The target is an ErfK/YbiS/YcfS/YnhG family protein from Sediminispirochaeta smaragdinae.

Target sequence: MIMSWNRREKKLVCGNRKIPCSCIVRNELNGWRPLANKPAQDEVVRSLPENIPYMPRPFPVGRWNVGRPVPRSHPYKAPYYIPTDAFQMLPRWELDDDGGYLRETEDMVRDEDYGLHCSSSNTTLGCIRITKEKDLLWMVEKINRTLDTGEKVYLEVAA

Starting nanobody, numbered sequentially along its chain: QVQLVESGGGLVQAGGSLRLSCAASGFDVEFFRFAWYRQAPGKEREWVAAISKFGTTIKYADSVKGRFTISRDNAKNTVYLQMNSLKPEDTAVYYCYVRSGDRYWGQGTQVTVSA

Structure prediction before any mutation:
Amino acid sequence: MIMSWNRREKKLVCGNRKIPCSCIVRNELNGWRPLANKPAQDEVVRSLPENIPYMPRPFPVGRWNVGRPVPRSHPYKAPYYIPTDAFQMLPRWELDDDGGYLRETEDMVRDEDYGLHCSSSNTTLGCIRITKEKDLLWMVEKINRTLDTGEKVYLEVAA
Amino acid sequence: QVQLVESGGGLVQAGGSLRLSCAASGFDVEFFRFAWYRQAPGKEREWVAAISKFGTTIKYADSVKGRFTISRDNAKNTVYLQMNSLKPEDTAVYYCYVRSGDRYWGQGTQVTVSA
């Protein structure tokens, strides 16, 4: 099964349906947070490679594998996350000692963890936001049924 | 129904080796980051190693760097921790961890290293 989305469109094609969606990217660095006034970042950050600051960009153009949806119980991101293997190379930013934005550098970082989900926020860090929970649940069922047959699921993203 | 099942723990003499396995079900391991943690008696659970999705980034705690190797086999839907040059201070229950959205822990597997 191939899902398709043109980044200029507010609807994603999945099966015989056009699903309302958005990808309005936050204007804040990802991969790093200023130290002052940000106490909640430490545990998640410590369990994985050091954050490398970069500016988030929209879900990358390409054809990506879609993995089995996983449950989420978090009140703002429930009920599922639909993972993909999507990635893109983004410029690393240089920061000052206080975490202010100095400049893009020539160094590149691999930005990953692009997927599909519902959110109460209108913006994301590059994931595709499915506007309605009922549509997400329908997509989850469709993806699971397809994967259960041994057929692969793809997401095609066009500019 | 996400589930993680660890195996491969046991008793080993100092200088020995063990390979831990974390078999996942209900999701595909290649799409998620995994970590190993360990907990010694009377201590807090501590991070040991992590692997990014697709294996592009791997990190270790300083205490295990150069001795332990985290890896994954996507075809078997399994994550591994190869532990070499084991020391008595490596004695702990080892846990596999994934945050796929919610946080999931395995049941743990006991590793005991005798002097």

The structures and binding effects described here, however plausible, are computed rather than measured.

## Step 1

Problem: Binder F31, in CDR1, packs against target N65–G67 and P83–D85; binder T56 grazes target R110 and E112. Evaluate F to S at position 31 with T to D at position 56 against the starting design, the first incumbent.

Solution: The variant probably underperforms by far, and has no reliable pose. Losing the ring's broad packing is a likely cause, though the aspartate may contribute.

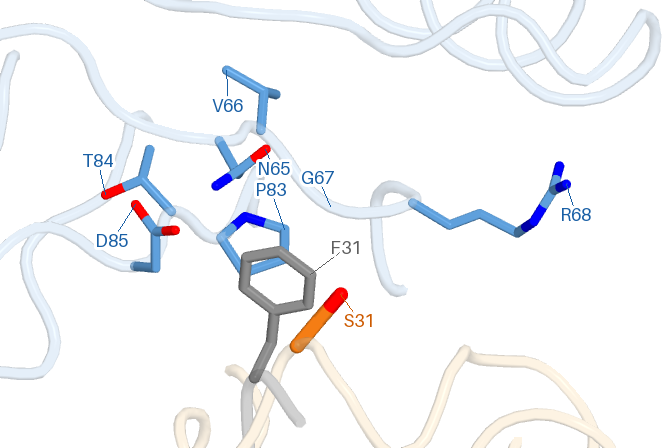
F to S at position 31 (old side chain gray, new orange), with target N65–R68 and P83–D85 in blue. The close-ups each come from a single predicted structure, whose polar contacts are dashed; only those that persist from model to model count as bonds in the text.

## Step 2

Problem: Binder T56 skims target R110 and E112; binder S100, in CDR3, rests on target V70. True or false: T to S at position 56 with S to V at position 100 weakens predicted binding.

Solution: True. Binder S56 has no lasting contact, while valine still meets target V70. These small differences leave the loss unexplained.

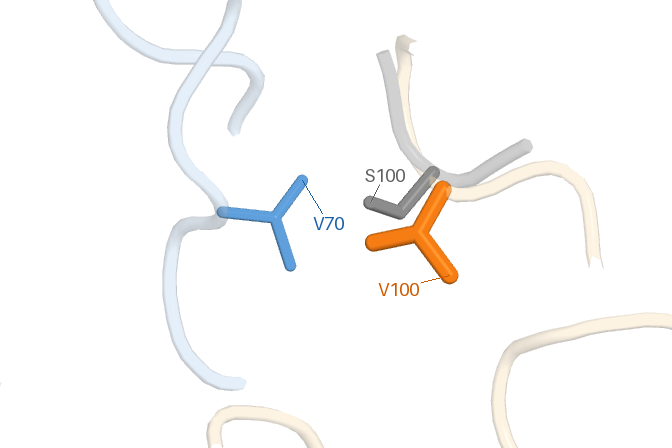
S to V at position 100, beside target V70.

## Step 3

Problem: Binder D28, in CDR1, hydrogen-bonds to the backbone of target R68. By your best estimate, does D to W at position 28 strengthen, weaken or preserve binding?

Solution: It weakens predicted binding, and the pose becomes uncertain. Bulky tryptophan probably cannot replace aspartate as a hydrogen-bond acceptor.

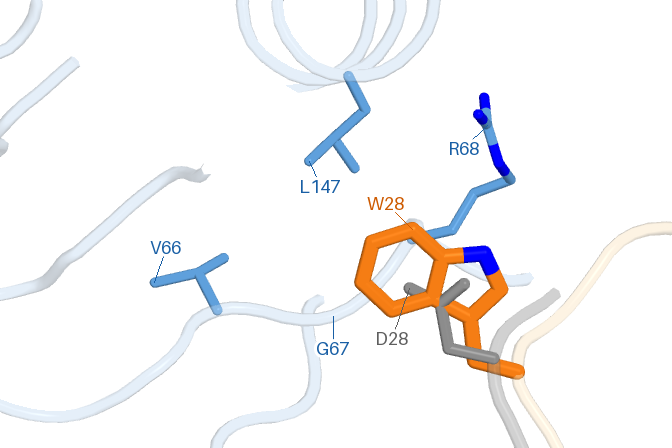
D to W at position 28, near target V66, G67 and R68.

## Step 4

Problem: Binder S100 contacts target V70; binder G101 brushes target P71 and R72. Evaluate S to G at position 100 with G to P at position 101.

Solution: The pair probably underperforms the incumbent. Proline meets target V70, R72 and Y81, but binder G100 has no stable contact and binder D102 stops packing against target S73. Altered loop flexibility may be responsible.

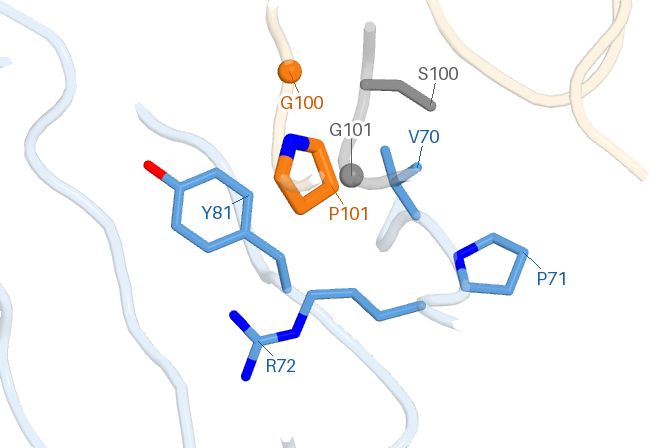
S to G at position 100 and G to P at position 101, with target V70–R72 and Y81.

## Step 5

Problem: Binder K53, in CDR2, lies against target E112 and forms a salt bridge with target D113. True or false: K to Q at position 53 weakens binding.

Solution: False; predicted binding improves, making this the incumbent. Glutamine hydrogen-bonds to target D113's backbone, and its own backbone bonds to target E112. Binder T56 gains a hydrogen bond to target R110. This network apparently outweighs the salt bridge.

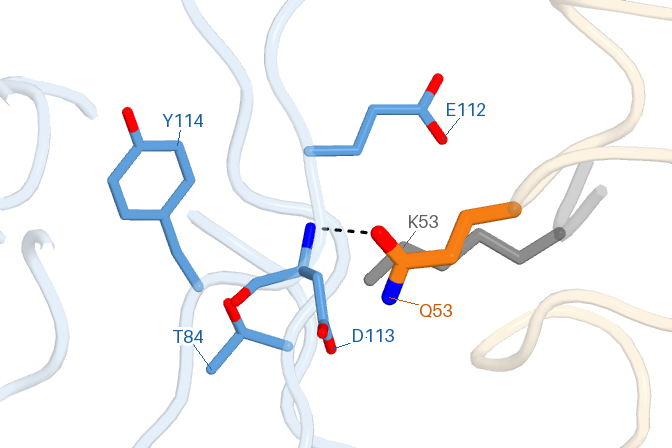
K to Q at position 53, with target T84, E112 and D113.

## Step 6

Problem: Binder T57, in CDR2, just reaches target E50. Would you expect T to Y at position 57 to strengthen, weaken or preserve binding?

Solution: Binding is roughly preserved, by this estimate, so the incumbent stays. Tyrosine finds no consistent partner, which may explain the tie.

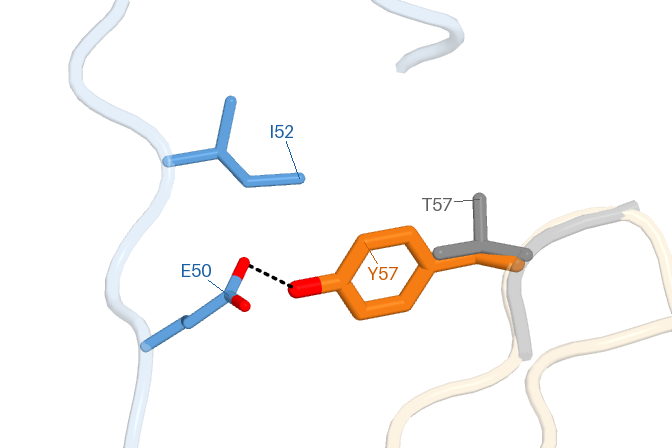
T to Y at position 57, near target E50 and I52.

## Step 7

Problem: Binder F54 leans on target D85; binder R103 grazes target D42. Evaluate F to G at position 54 with R to K at position 103.

Solution: The variant probably outperforms the incumbent and replaces it. Glycine's backbone hydrogen-bonds to target E112, while binder T56 loses its bond there. Lysine still only grazes target D42, so the visible change is in CDR2, though neither mutation is tested alone.

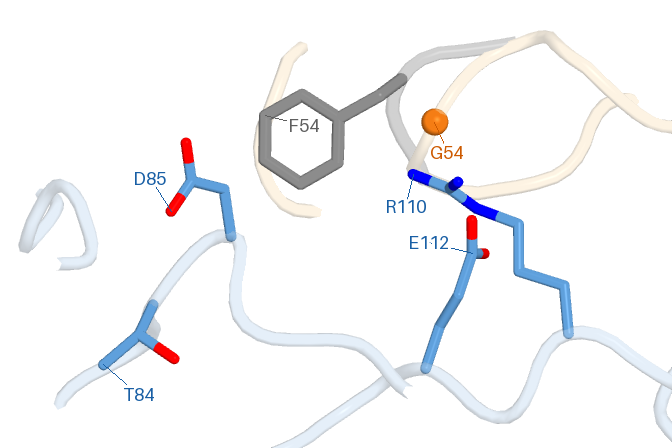
F to G at position 54, with target D85, R110 and E112.

## Step 8

Problem: Binder K59 rests on target P49; binder S100 now only skims target V70, P71 and Y81. True or false: K to N at position 59 with S to Y at position 100 weakens binding.

Solution: True, as modelled. Tyrosine packs against target V70, but asparagine merely brushes target E50. Binder G54 loses its bond to target E112, and binder R33 leaves target V44. These losses plausibly outweigh the new packing.

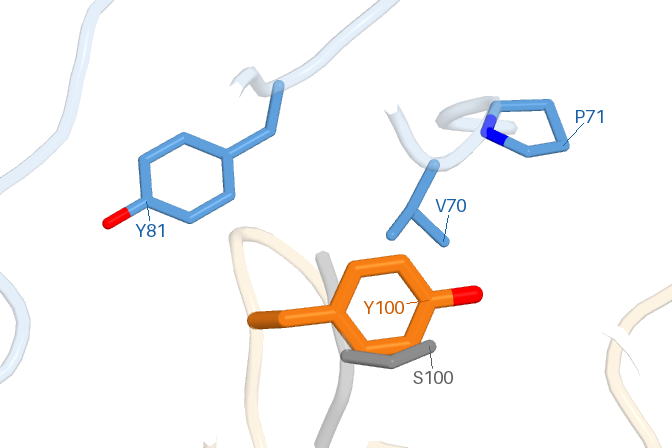
S to Y at position 100, with target V70, P71 and Y81.

## Step 9

Problem: Binder S100 lightly contacts target V70, P71 and Y81. Estimate whether S to R at position 100 strengthens, weakens or preserves binding.

Solution: It weakens binding, by this estimate. Arginine only grazes target R72, Y81 and D113, while binder E30 approaches the like-charged target D85. The long side chain may disturb the fit for little return.

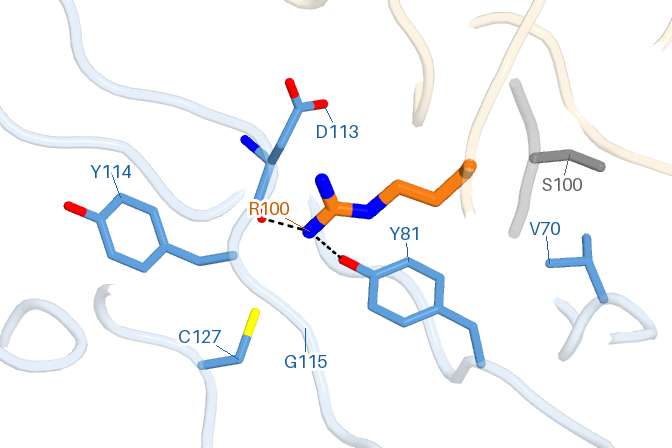
S to R at position 100, with target V70, Y81 and D113.

## Step 10

Problem: Binder F31 covers target N65–G67 and P83–D85; binder D102 packs against target R72 and S73, hydrogen-bonding to the latter. Evaluate F to L at position 31 with D to F at position 102.

Solution: The pair probably falls far below the incumbent. Leucine retains only target G67, P83 and D85, and the new phenylalanine only target R72. Reduced packing and lost hydrogen bonds may both matter.

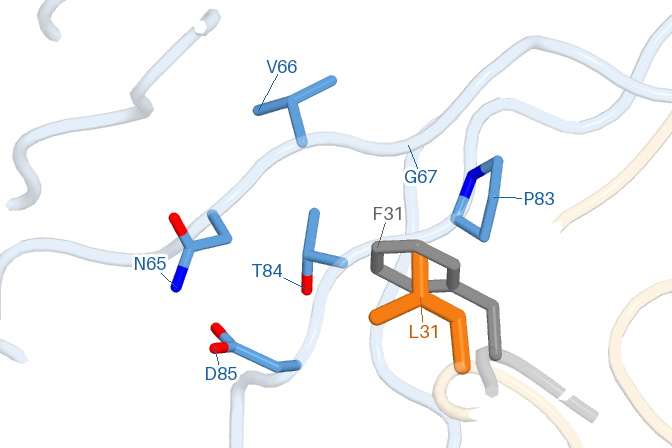
F to L at position 31, with target N65–G67 and P83–D85.

## Step 11

Problem: Binder R33 contacts target V44 and L48 and salt-bridges to D113. Binder Q53 hydrogen-bonds to target E112 and the target backbone at T84 and D113. True or false: R to Y at position 33 with Q to S at position 53 weakens binding.

Solution: True, in the prediction. Tyrosine scarcely reaches target E112 and D113; serine bonds only to target E112. The missing salt bridge and shorter reach are likely costs.

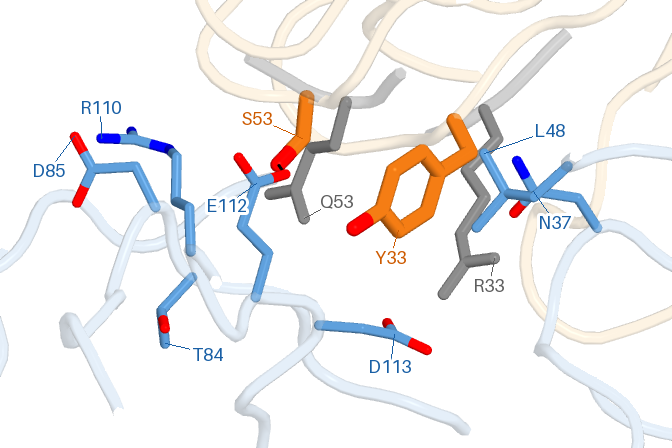
R to Y at position 33 and Q to S at position 53, with target L48, T84, E112 and D113.

## Step 12

Problem: Binder Q53 bonds to target T84, E112 and D113, and binder D102 to target S73. Does Q to A at position 53 with D to G at position 102 strengthen, weaken or preserve binding?

Solution: Computed binding weakens. Alanine keeps only its backbone bond to target E112, glycine disengages, the pose moves, and binder R33 loses its salt bridge. The removed polar groups probably help orient the nanobody.

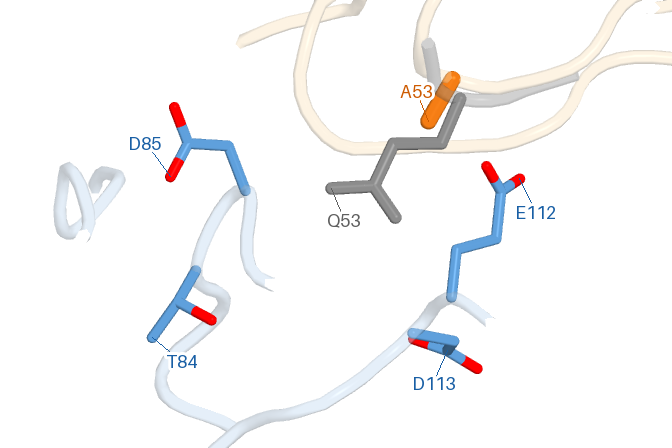
Q to A at position 53, with target T84, E112 and D113.

## Step 13

Problem: Binder G54 bonds through its backbone to target E112; binder D102 engages target R72 and S73. Evaluate G to Y at position 54 with D to N at position 102.

Solution: This probably underperforms the incumbent. Asparagine keeps the hydrogen bonds to target S73, while tyrosine trades the backbone bond for packing against target D85. That trade or the lost negative charge could be responsible.

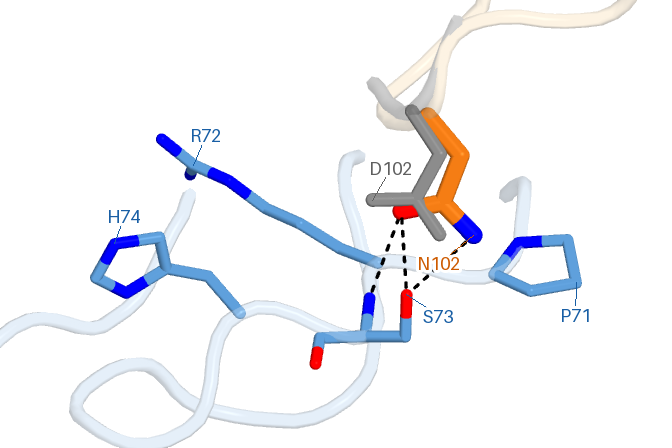
D to N at position 102, with target P71–H74.

## Step 14

Problem: Binder F31 sits on target N65–G67 and P83–D85; binder G101 brushes target R72. True or false: F to Y at position 31 with G to N at position 101 weakens binding.

Solution: True; it is expected to bind less well. Tyrosine keeps the ring's contacts and asparagine packs against target R72 and Y81. However, binder G54 loses its bond to target E112 and binder D102 its packing on target S73, suggesting a disturbed fit.

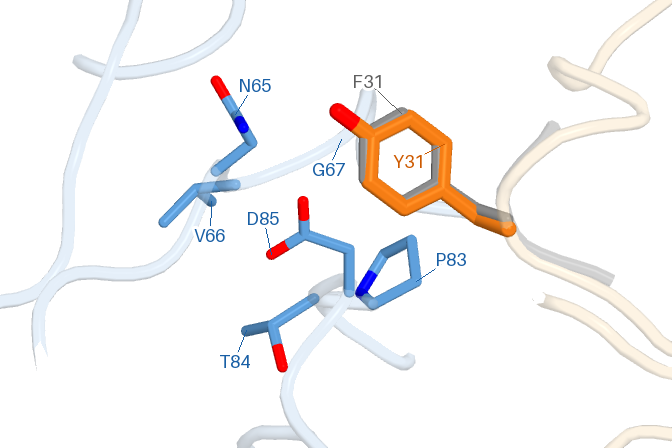
F to Y at position 31, with target N65–G67 and P83–D85.

## Step 15

Problem: Binder G54 bonds to target E112; binder T57 now rests on target P49. What is your estimate for G to S at position 54 with T to Y at position 57: stronger, weaker or unchanged binding?

Solution: Stronger, by this estimate, and both mutations enter the incumbent. Serine keeps the backbone bond and adds hydrogen bonds to target R110 and E112. Tyrosine packs against target P49 and R110, bonding to the latter's backbone, and binder K103 gains a salt bridge to target D42. Since tyrosine is neutral in step 6, any benefit from it may depend on its neighbours.

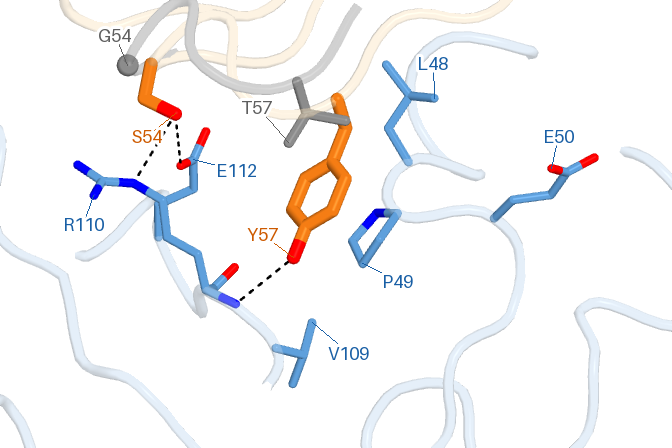
G to S at position 54 and T to Y at position 57, with target P49, R110 and E112.

## Step 16

Problem: Binder Q53 bonds to target T84, E112 and D113; binder Y57 spans target P49 and R110. Evaluate Q to R at position 53 with Y to L at position 57.

Solution: The pair probably trails the incumbent by a wide margin. Arginine salt-bridges to target E112 but sits near the positive target R110, and leucine contacts only target L48. Repulsion and lost hydrogen bonds may share the blame.

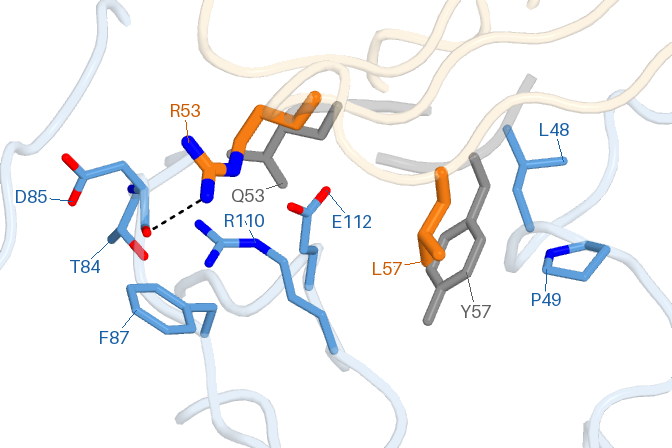
Q to R at position 53 and Y to L at position 57, with target L48, P49, R110 and E112.

## Step 17

Problem: Binder F31 covers target N65–G67 and P83–D85; binder S100 meets target V70. True or false: F to T at position 31 with S to W at position 100 weakens binding.

Solution: True; predicted binding is far weaker. No dependable pose emerges, but losing the ring at binder position 31 is again a suspect, alongside tryptophan's bulk.

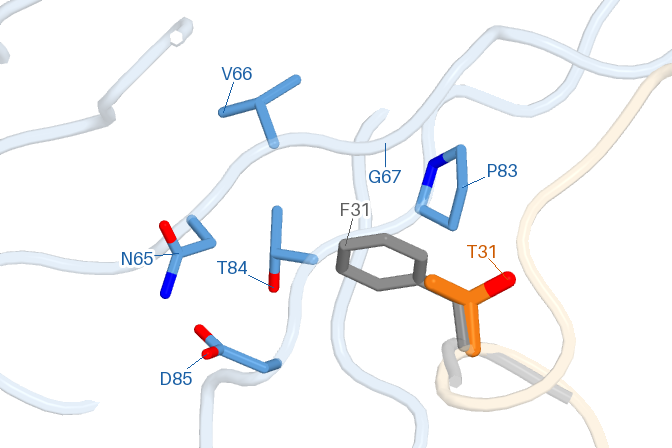
F to T at position 31, overlaid on the incumbent's pose, with target N65–G67 and P83–D85.

## What the predictions favor

The best design comes from step 15 and is predicted to bind far better than the start. It carries K to Q at position 53, F to S at position 54, T to Y at position 57 and R to K at position 103.

Final sequence: QVQLVESGGGLVQAGGSLRLSCAASGFDVEFFRFAWYRQAPGKEREWVAAISQSGTYIKYADSVKGRFTISRDNAKNTVYLQMNSLKPEDTAVYYCYVRSGDKYWGQGTQVTVSA

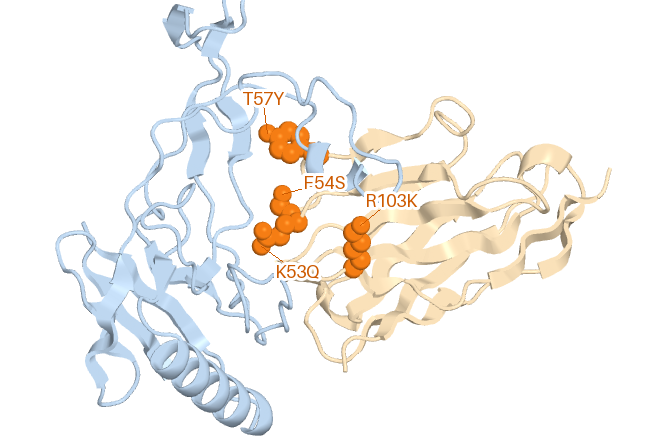
The final complex, with the target pale blue, the binder pale orange and the mutated side chains as orange spheres.

In CDR1, the predictions favor phenylalanine at 31 across target N65–G67 and P83–D85, aspartate at 28 for target R68's backbone, and arginine at 33 for target D113. In CDR2, they favor neutral hydrogen-bonding side chains facing target R110, E112 and D113: glutamine at 53, a small serine at 54 and, alongside it, tyrosine at 57. In CDR3, they favor serine at 100, glycine at 101 and aspartate at 102 for target S73, with lysine at 103 near target D42 and E43.

They discourage positive charge at binder position 53, aromatic rings at 54, bulk at 28 or 100, and replacing binder F31 or D102, although much of this evidence comes from paired mutations.